# Fitting a minibinder to a CHRD domain

The surface this binder covers, on a CHRD domain-containing protein from Acetobacteraceae, consists mostly of strands, bordered by loops and the start of a helix. Small and nonpolar residues run through it, with a lysine and an arginine nearby. The binder is a helical miniprotein of 92 residues.

Target sequence: MRCHSEFCGRSQYMIRSYLFAGLTLAAPVLAVAPAEARTQHVTGQFTPAAGVTETPSGSVTATLDDKKNLVTYHITWKGLSGPVMAAHFHGPADPGQDAGVLAPISGPYTSPLRGAVILTPEQVTALRAGRVYVNLHTAAHPDGEARAQLQVR

Starting binder sequence: QSEEERTLEALSNELKEELESEDDYDDDIFDILAAINMLKDIESEDDVPSETEEKMERALRILKEAKEKNPEKKELVDQLIRMVRRALARRQ

Co-folded model of the target and the binder:
């Protein structure tokens, strides 16, 4: 038995801790608030496309607005064989794989290039999965000269 | 290149020049540019139609909001709204 009197004294303390622990709810649901108009950062670095001997460089920086499914982008490049003739978002594709056009990038194609594009929910999912890339096309490389795989941070 | 495509290119260029000249960042200009990009994509002969209506409806909401916030752009935005509505009618 008969440590009941010690436990009765301590059980008030333990019962109080038990009751207050249940009331404290130490984990506020702050983390579930990401459903509000969240803006995420998107980045990518240009590397030469397969078989390209030129050394293009540059970057894509962008924001993704989850409410509008809108990507606002800022693209820079240098070291291409010539002027950019076309640019597109492509996907879904992992690094090293090719895919069709997912969304347009309008000109004029001067660096820096700023613009925005509306995506479908499925296209946003591909972007978040790292399965979207930007491709820059030139006269010398009509299938693409520089590629930037995009990552959401 | 169609007359609609030339019109979209001209509007896009006008807005991009405004971004460069004013030093002001205006999120609504990018909203309008996104609608222009969507319309250019629809005018492509290689369009896949399955997701296109959703993009058009979203573009209309974005354009209507942009017009309310930028009454000085009313004519430009109304022209784009008409183009989106025409594209929607062709798909229905």
């Amino acid at each position: 038995m008969r440590c009941h009197s010690e436990f009765c004294g301590r059980s008030q303390y333990m019962i109080r801790s038990y009751l207050f622990a249940g009331l404290t709810l130490a984990a506020p649901v702050l983390a579930v608030a990401p459903a509000e108009a969240r803006t995420q950062h998107v980045t990518g670095q240009f590397t030469p496309a397969a078989g390209v001997t030129e050394t293009p460089s540059g970057s894509v920086t962008a924001t993704l607005d989850d409410k509008k499914n809108l990507v606002t982008y800022h693209i820079t490049w240098k070291g291409l064989s010539g002027p950019v003739m076309a640019a597109h978002f492509h996907g879904p594709a992992d690094p090293g794989q090719d895919a069709g056009v997912l969304a347009p990038i309008s000109g004029p194609y001067t660096s820096p290039l700023r613009g925005a594009v509306i995506l479908t929910p499925e296209q946003v999912t591909a972007l978040r999965a790292g399965r979207v890339y930007v491709n820059l096309h030139t006269a010398a490389h009509p299938d693409g000269e520089a590629r930037a795989q995009l990552q959401v941070r | 290149q169609s007359e609609e495509e030339r019109t979209l290119e001209a509007l896009s260029n006008e807005l991009k020049e405004e971004l460069e000249s004013e030093d002001d960042y205006d999120d609504d200009i990018f909203d309008i540019l996104a609608a222009i990009n969507m319309l250019k994509d629809i005018e492509s002969e290689d369009d896949v139609p399955s997701e296109t209506e959703e993009k058009m409806e979203r573009a209309l909401r974005i354009l209507k909001e942009a017009k309310e916030k930028n009454p000085e752009k009313k004519e430009l935005v109304d022209q784009l709204i008409r183009m989106v509505r025409r594209a929607l009618a062709r798909r229905q």

The binder's second helix lies against the target strand from Arg114 to Ile118. Its first helix reaches the target loop around Gly107, and its third spans the target from Lys68 to Gln123. All structures here are computed, and every binding outcome is a prediction drawn from them, not a measurement. Each step starts from the best design so far.

## Step 1: S12K

I only have budget for variants predicted to improve binding. Does S12K qualify?

Prediction: It doesn't; binding falls sharply.

Ser12, in the binder's first helix, has no steady target contact, yet with lysine there the binder cannot be placed reliably. A long, charged side chain may fit poorly beside the target loop.

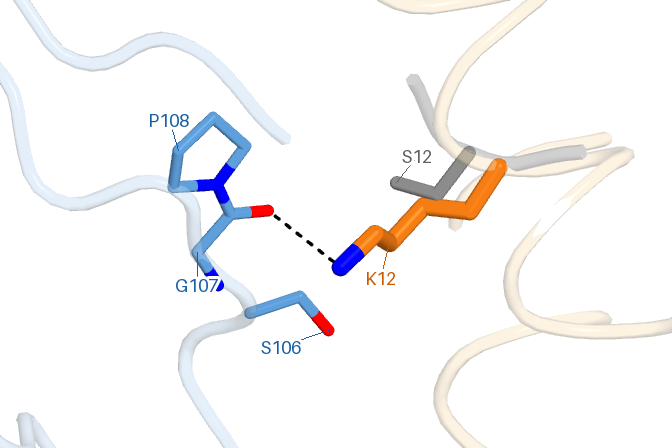
S12K near target Ser106, Gly107 and Pro108, with the old side chain gray, the new one orange and target residues blue. In every panel, a dashed line is a polar contact in that particular model; the text follows the consensus of the predictions, so the two can differ.

## Step 2: L19Y and A34E

Could you tell me whether L19Y with A34E improves predicted affinity?

Prediction: No, affinity drops steeply.

Binder Leu19 only grazes target Arg114, while Ala34, in the second helix, nestles against target Ala116, Val117 and Ile118. The variant has no dependable bound arrangement. Forcing a charge onto that nonpolar patch is a plausible cause, though the tyrosine may contribute.

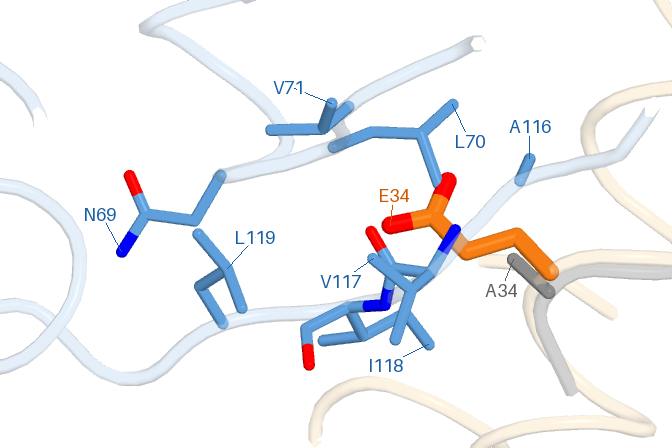
A34E overlaid on the earlier design's pose, beside target Ala116, Val117 and Ile118.

## Step 3: K40S and K55Y

If you tried K40S and K55Y, what would you anticipate for binding?

Prediction: A large decline.

Binder position 40 loses a faint contact with target Ser106. In the third helix, Tyr55 keeps lysine's packing against target Ile118, Leu119 and Thr120 but lacks its hydrogen bond to Gln123. That loss may matter, despite a new bond from binder Lys16 to target Ser106.

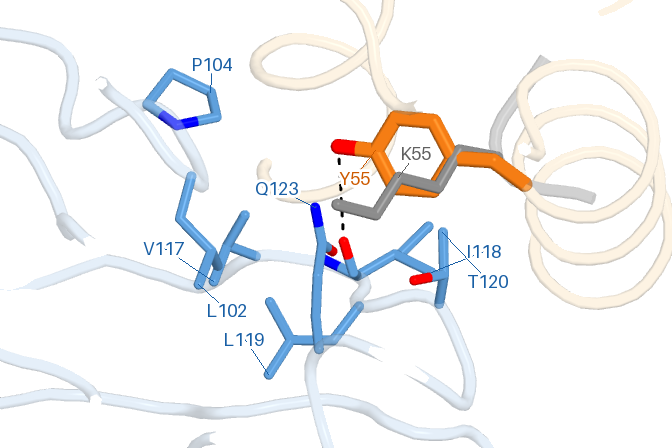
K55Y with target Ile118, Leu119, Thr120 and Gln123.

## Step 4: E9Q, N37Y and R58N

My budget covers only predicted gains. Do E9Q, N37Y and R58N together qualify?

Prediction: They don't; binding is about flat.

Binder position 9 stays out of contact. Tyr37 rests against target Ser106, giving up asparagine's hydrogen bonds to Ser106 and the Ala116 backbone. Binder position 58 moves its bond from the backbone of target Lys67 to that of Lys68, and binder Glu51 gains one to target Gln123. Gains may offset losses.

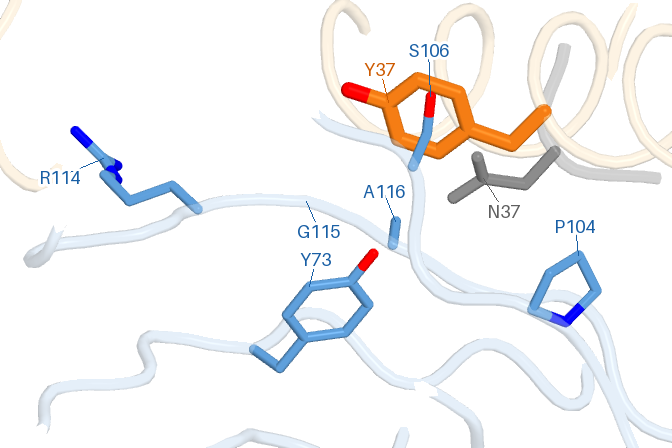
N37Y with target Pro104, Ser106 and Ala116.

## Step 5: A34E, K40E and D41S

Would you tell me whether A34E, K40E and D41S improve modelled affinity?

Prediction: No, affinity falls a long way.

These second-helix changes replace the alanine against the target strand, a lysine brushing target Ser106 and an aspartate against target Pro104. No reliable complex emerges. Glu34 is again a suspect, but again it is not tested alone.

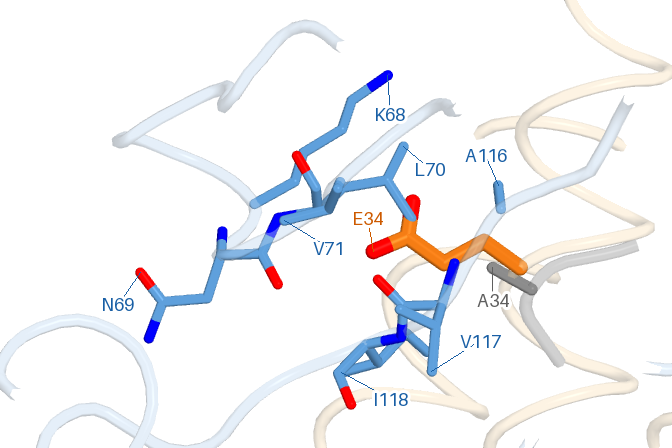
A34E laid onto the earlier design's pose, near target Leu70, Ala116 and Ile118.

## Step 6: S12T, F30H and E51H

What would you expect for binding from S12T, F30H and E51H?

Prediction: A steep decline.

Phe30, in the binder's second helix, covers target Thr72, Arg114, Gly115 and Ala116. The smaller, more polar histidine keeps only Thr72. Binder position 12 still lacks steady contact and position 51 still meets target Thr120, so the lost ring packing is the likeliest explanation.

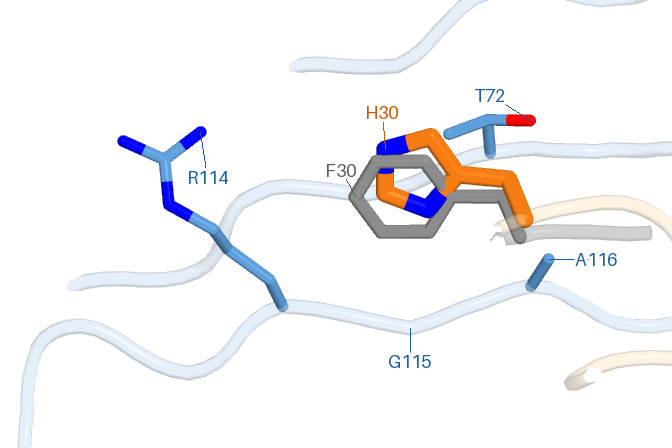
F30H with target Thr72, Arg114, Gly115 and Ala116.

## Step 7: E54L

I can only afford changes expected to strengthen binding. Is E54L one?

Prediction: It isn't; binding goes far down.

Glu54, in the binder's third helix, lies against target Pro121 and close to the like charge of Glu122. Leucine would remove that repulsion, yet the binder's placement becomes uncertain. The contacts do not explain why.

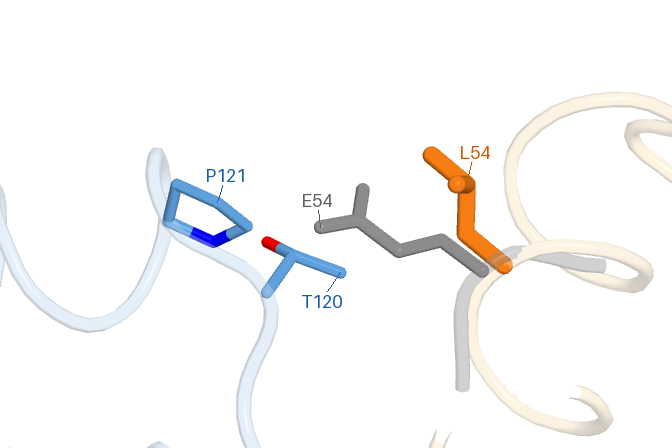
E54L overlaid on the earlier design's pose, beside target Thr120 and Pro121.

## Step 8: F30M

Can you say whether F30M improves predicted affinity?

Prediction: No, affinity drops.

Methionine keeps contact with target Thr72, Arg114 and Gly115 but loses Ala116. Although nonpolar, its flexible chain probably covers this strand surface less fully than a flat phenyl ring.

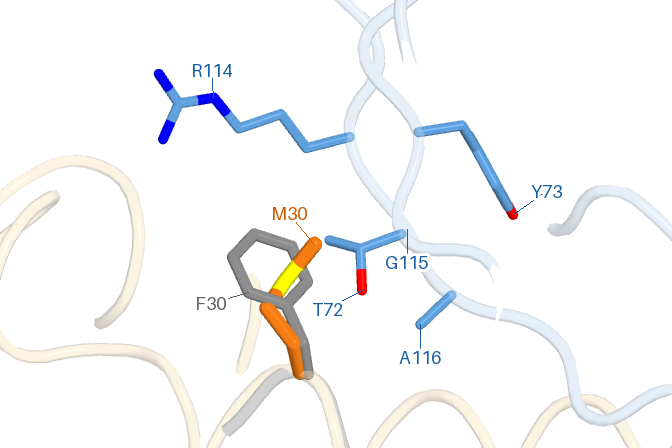
F30M with target Thr72, Arg114, Gly115 and Ala116.

## Step 9: K16M

If you tried K16M, how would you expect binding to respond?

Prediction: With a decline.

Lys16, in the binder's first helix, hydrogen-bonds to the backbone of target Gly107. Methionine has no amino group to donate that bond and merely brushes target Arg114, suggesting that lysine's polar tip matters.

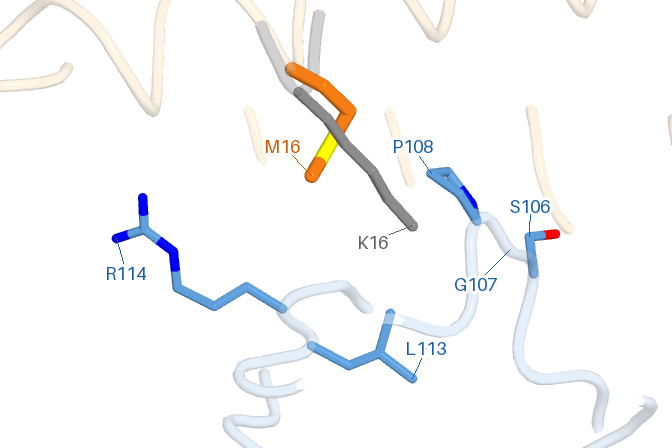
K16M with target Ser106, Gly107 and Arg114.

## Step 10: A34G and E54Q

With funds only for predicted improvements, does A34G with E54Q qualify?

Prediction: It doesn't; binding goes down.

Without alanine's methyl group, binder Gly34 only skims target Leu70 and Ala116 through Ile118, and glycine may also loosen the helix. Binder Gln54 has just light contact with target Thr120 and Pro121. Either change could be responsible.

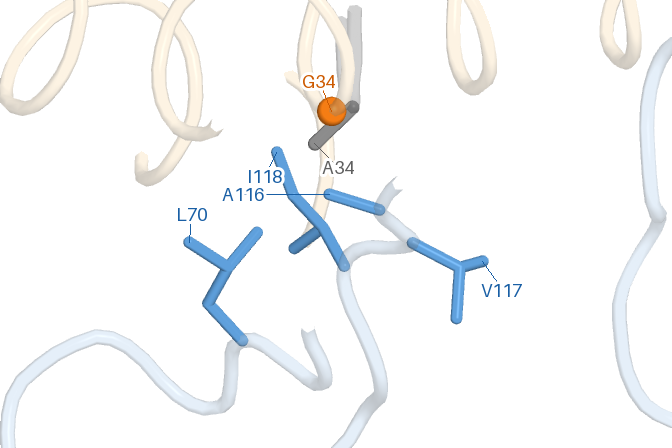
A34G with target Leu70, Ala116, Val117 and Ile118.

## Step 11: Y25P and K40L

I'd be obliged to know whether Y25P with K40L improves computed affinity. Does it?

Prediction: Yes, affinity improves.

In a binder loop, Pro25 grazes target Arg114 as tyrosine does, while Leu40 loses lysine's slight touch on target Ser106. The contacts do not explain the gain, though proline may stiffen the loop. Both changes carry forward into the best design so far.

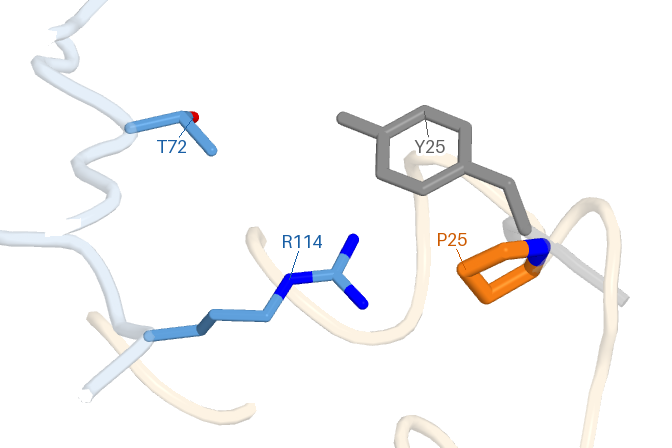
Y25P with target Thr72 and Arg114.

## Step 12: S12N

What binding outcome would you anticipate from S12N?

Prediction: An improvement.

Binder Ser12 now lightly touches target Ser106 and Gly107. Asparagine reaches farther and hydrogen-bonds to the Gly107 backbone, while binder Lys16 gains a bond to the backbone of target Arg114. A short, neutral amide seems to suit this loop, and the change is kept.

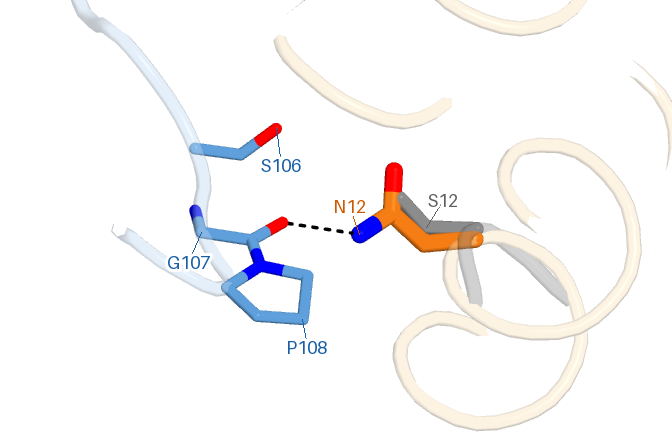
S12N with target Ser106, Gly107 and Pro108.

## Step 13: N13Y, F30R and D31S

Only predicted gains fit my budget. Do N13Y, F30R and D31S make the cut?

Prediction: They don't; binding drops sharply.

Binder position 13 grazes target Pro108 either way. Arg30 retains only target Thr72 from phenylalanine's contacts, and Ser31 gives up aspartate's salt bridge to target Lys68. Weakening these neighboring second-helix contacts together probably accounts for the fall.

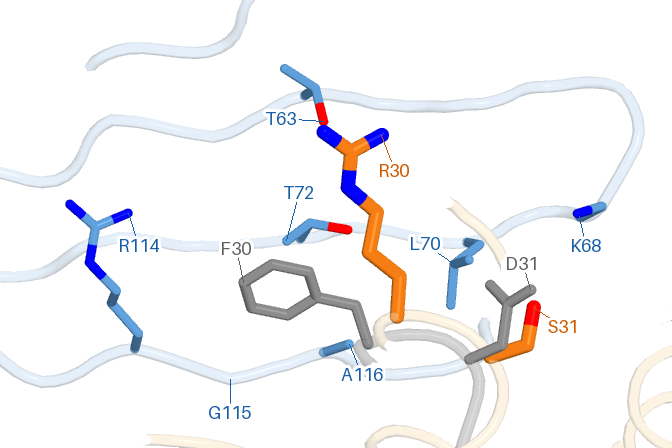
F30R and D31S with target Lys68, Leu70, Thr72 and Arg114.

## Step 14: N12H and A34M

Could you tell me whether N12H with A34M raises modelled affinity?

Prediction: No, affinity is much lower.

The changes replace the amide bonded to target Gly107 and the methyl group against target Ala116 through Ile118, leaving no trustworthy placement. Methionine may be too bulky for that close approach, though histidine could share the blame.

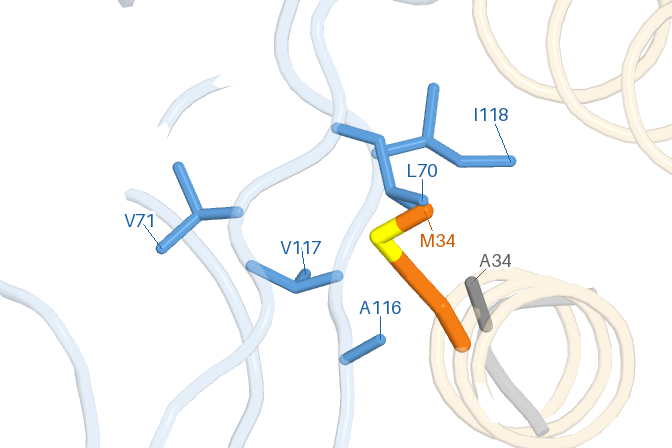
A34M laid onto the earlier design's pose, beside target Leu70, Ala116 and Ile118.

## Step 15: N37P and R58E

Suppose you tried N37P and R58E. What would you expect for binding?

Prediction: Essentially no change.

Binder Pro37 loses asparagine's bonds to the backbone of target Pro104 and Ala116 but sits against Pro104 and Ser106. Binder Glu58 keeps target Ile118 and trades Asn69 for Lys68. A new bond from binder Asn12 to target Ser106 may help compensate. Neither change is kept.

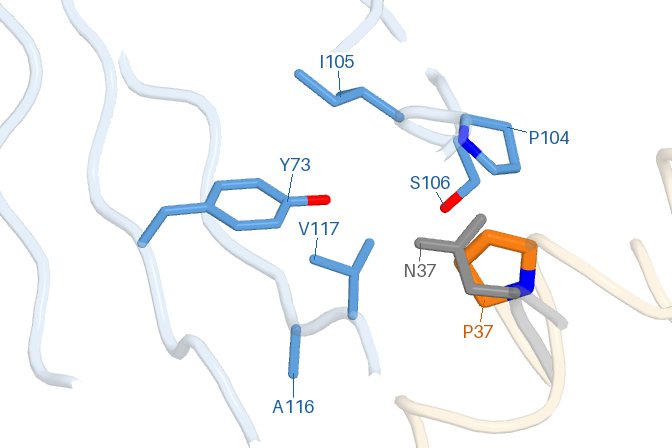
N37P with target Pro104, Ser106 and Ala116.

## Step 16: K16Y and L33Y

If I pay only for better predicted binding, does K16Y with L33Y qualify?

Prediction: It doesn't; binding weakens.

Binder Tyr16 meets target Pro108 and Leu113 and bonds to Thr110 and the Pro112 backbone. Binder position 33 goes from grazing target Ala116 to touching Gly115 and bonding to the Gly107 backbone. These additions apparently cannot replace lysine's bonds to the target backbone at Ser106, Gly107 and Arg114.

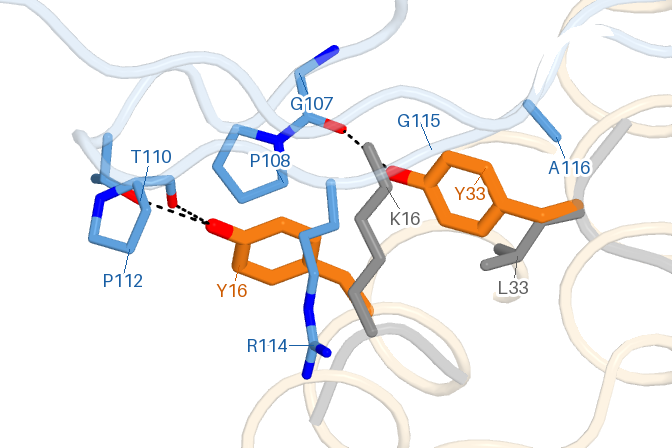
K16Y and L33Y with target Gly107, Pro108, Thr110, Pro112 and Gly115.

## Step 17: D31Y, E45K and V48I

Would you say whether D31Y, E45K and V48I improve predicted affinity?

Prediction: Yes, affinity rises.

Binder Tyr31 lies against target Lys68 and Leu70. Aspartate's salt bridge disappears, but binder Glu65 now forms one with target Lys68. Binder loop positions 45 and 48 remain without steady contact, so the broader packing is a likely, though unisolated, cause. All three changes carry forward.

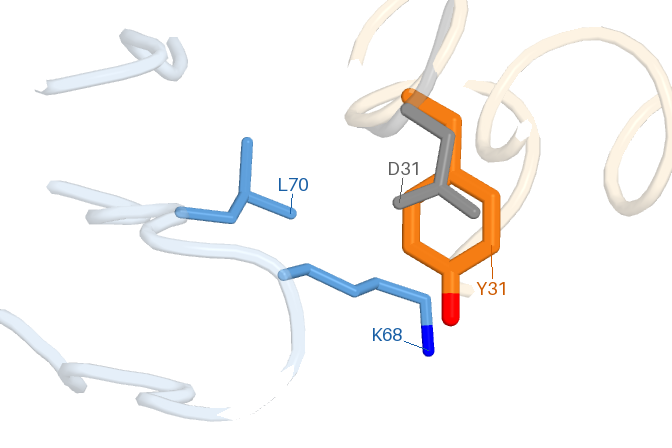
D31Y with target Lys68 and Leu70.

## Step 18: L19V, D23E and I62L

How would you expect binding to fare with L19V, D23E and I62L?

Prediction: About the same.

Each change preserves side-chain character. Binder Val19 still meets target Arg114, loop position 23 stays out of contact, and Leu62, in the third helix, still rests on target Lys68 and Ile118. The best design so far stands.

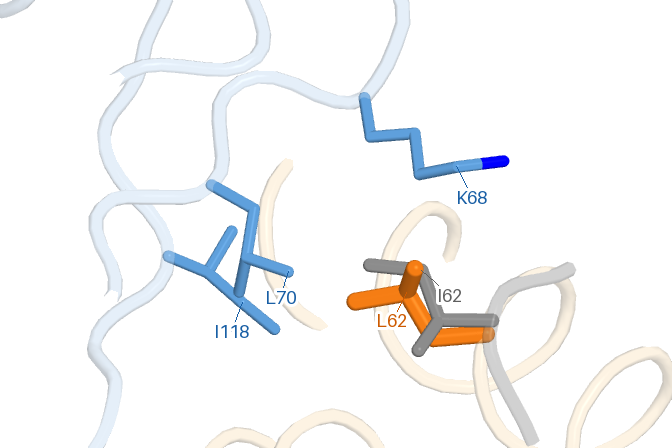
I62L with target Lys68, Leu70 and Ile118.

## What this target wants

The overall best design comes from step 17. It carries S12N, Y25P, D31Y, K40L, E45K and V48I, and is predicted to bind far better than the start, with a confidently modelled interface.

Final binder sequence: QSEEERTLEALNNELKEELESEDDPDDDIFYILAAINMLLDIESKDDIPSETEEKMERALRILKEAKEKNPEKKELVDQLIRMVRRALARRQ

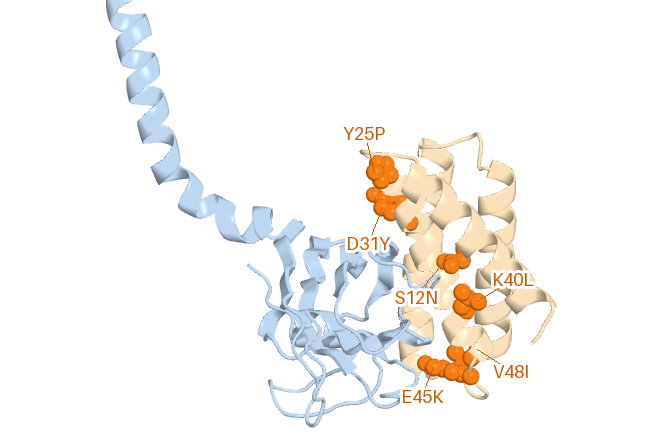
The final complex, with the target pale blue, the binder pale orange and side chains that differ from the start as orange spheres.

On the binder's second helix, the predictions favor a flat, nonpolar ring at position 30, over target Thr72, Gly115 and Ala116, and a small alanine at 34, against target Ala116 through Ile118. Every variant replacing Ala34 fares worse, although each includes other changes. Binder Tyr31 appears to suit target Lys68 and Leu70, with binder Glu65 supplying the salt bridge.

On the first helix, they favor side chains that hydrogen-bond to the target backbone around Gly107, namely Asn12 and Lys16. On the third, they favor keeping Glu54 beside target Pro121 and probably Lys55, which lies along the target strand and bonds to Gln123. Binder positions 19, 37, 58 and 62 tolerate some combined substitutions without gain.

The predictions argue against lysine at binder position 12, methionine at 16 or 30, and leucine at 54. Less directly, they discourage polar replacements for Phe30, and charge, bulk or glycine at 34.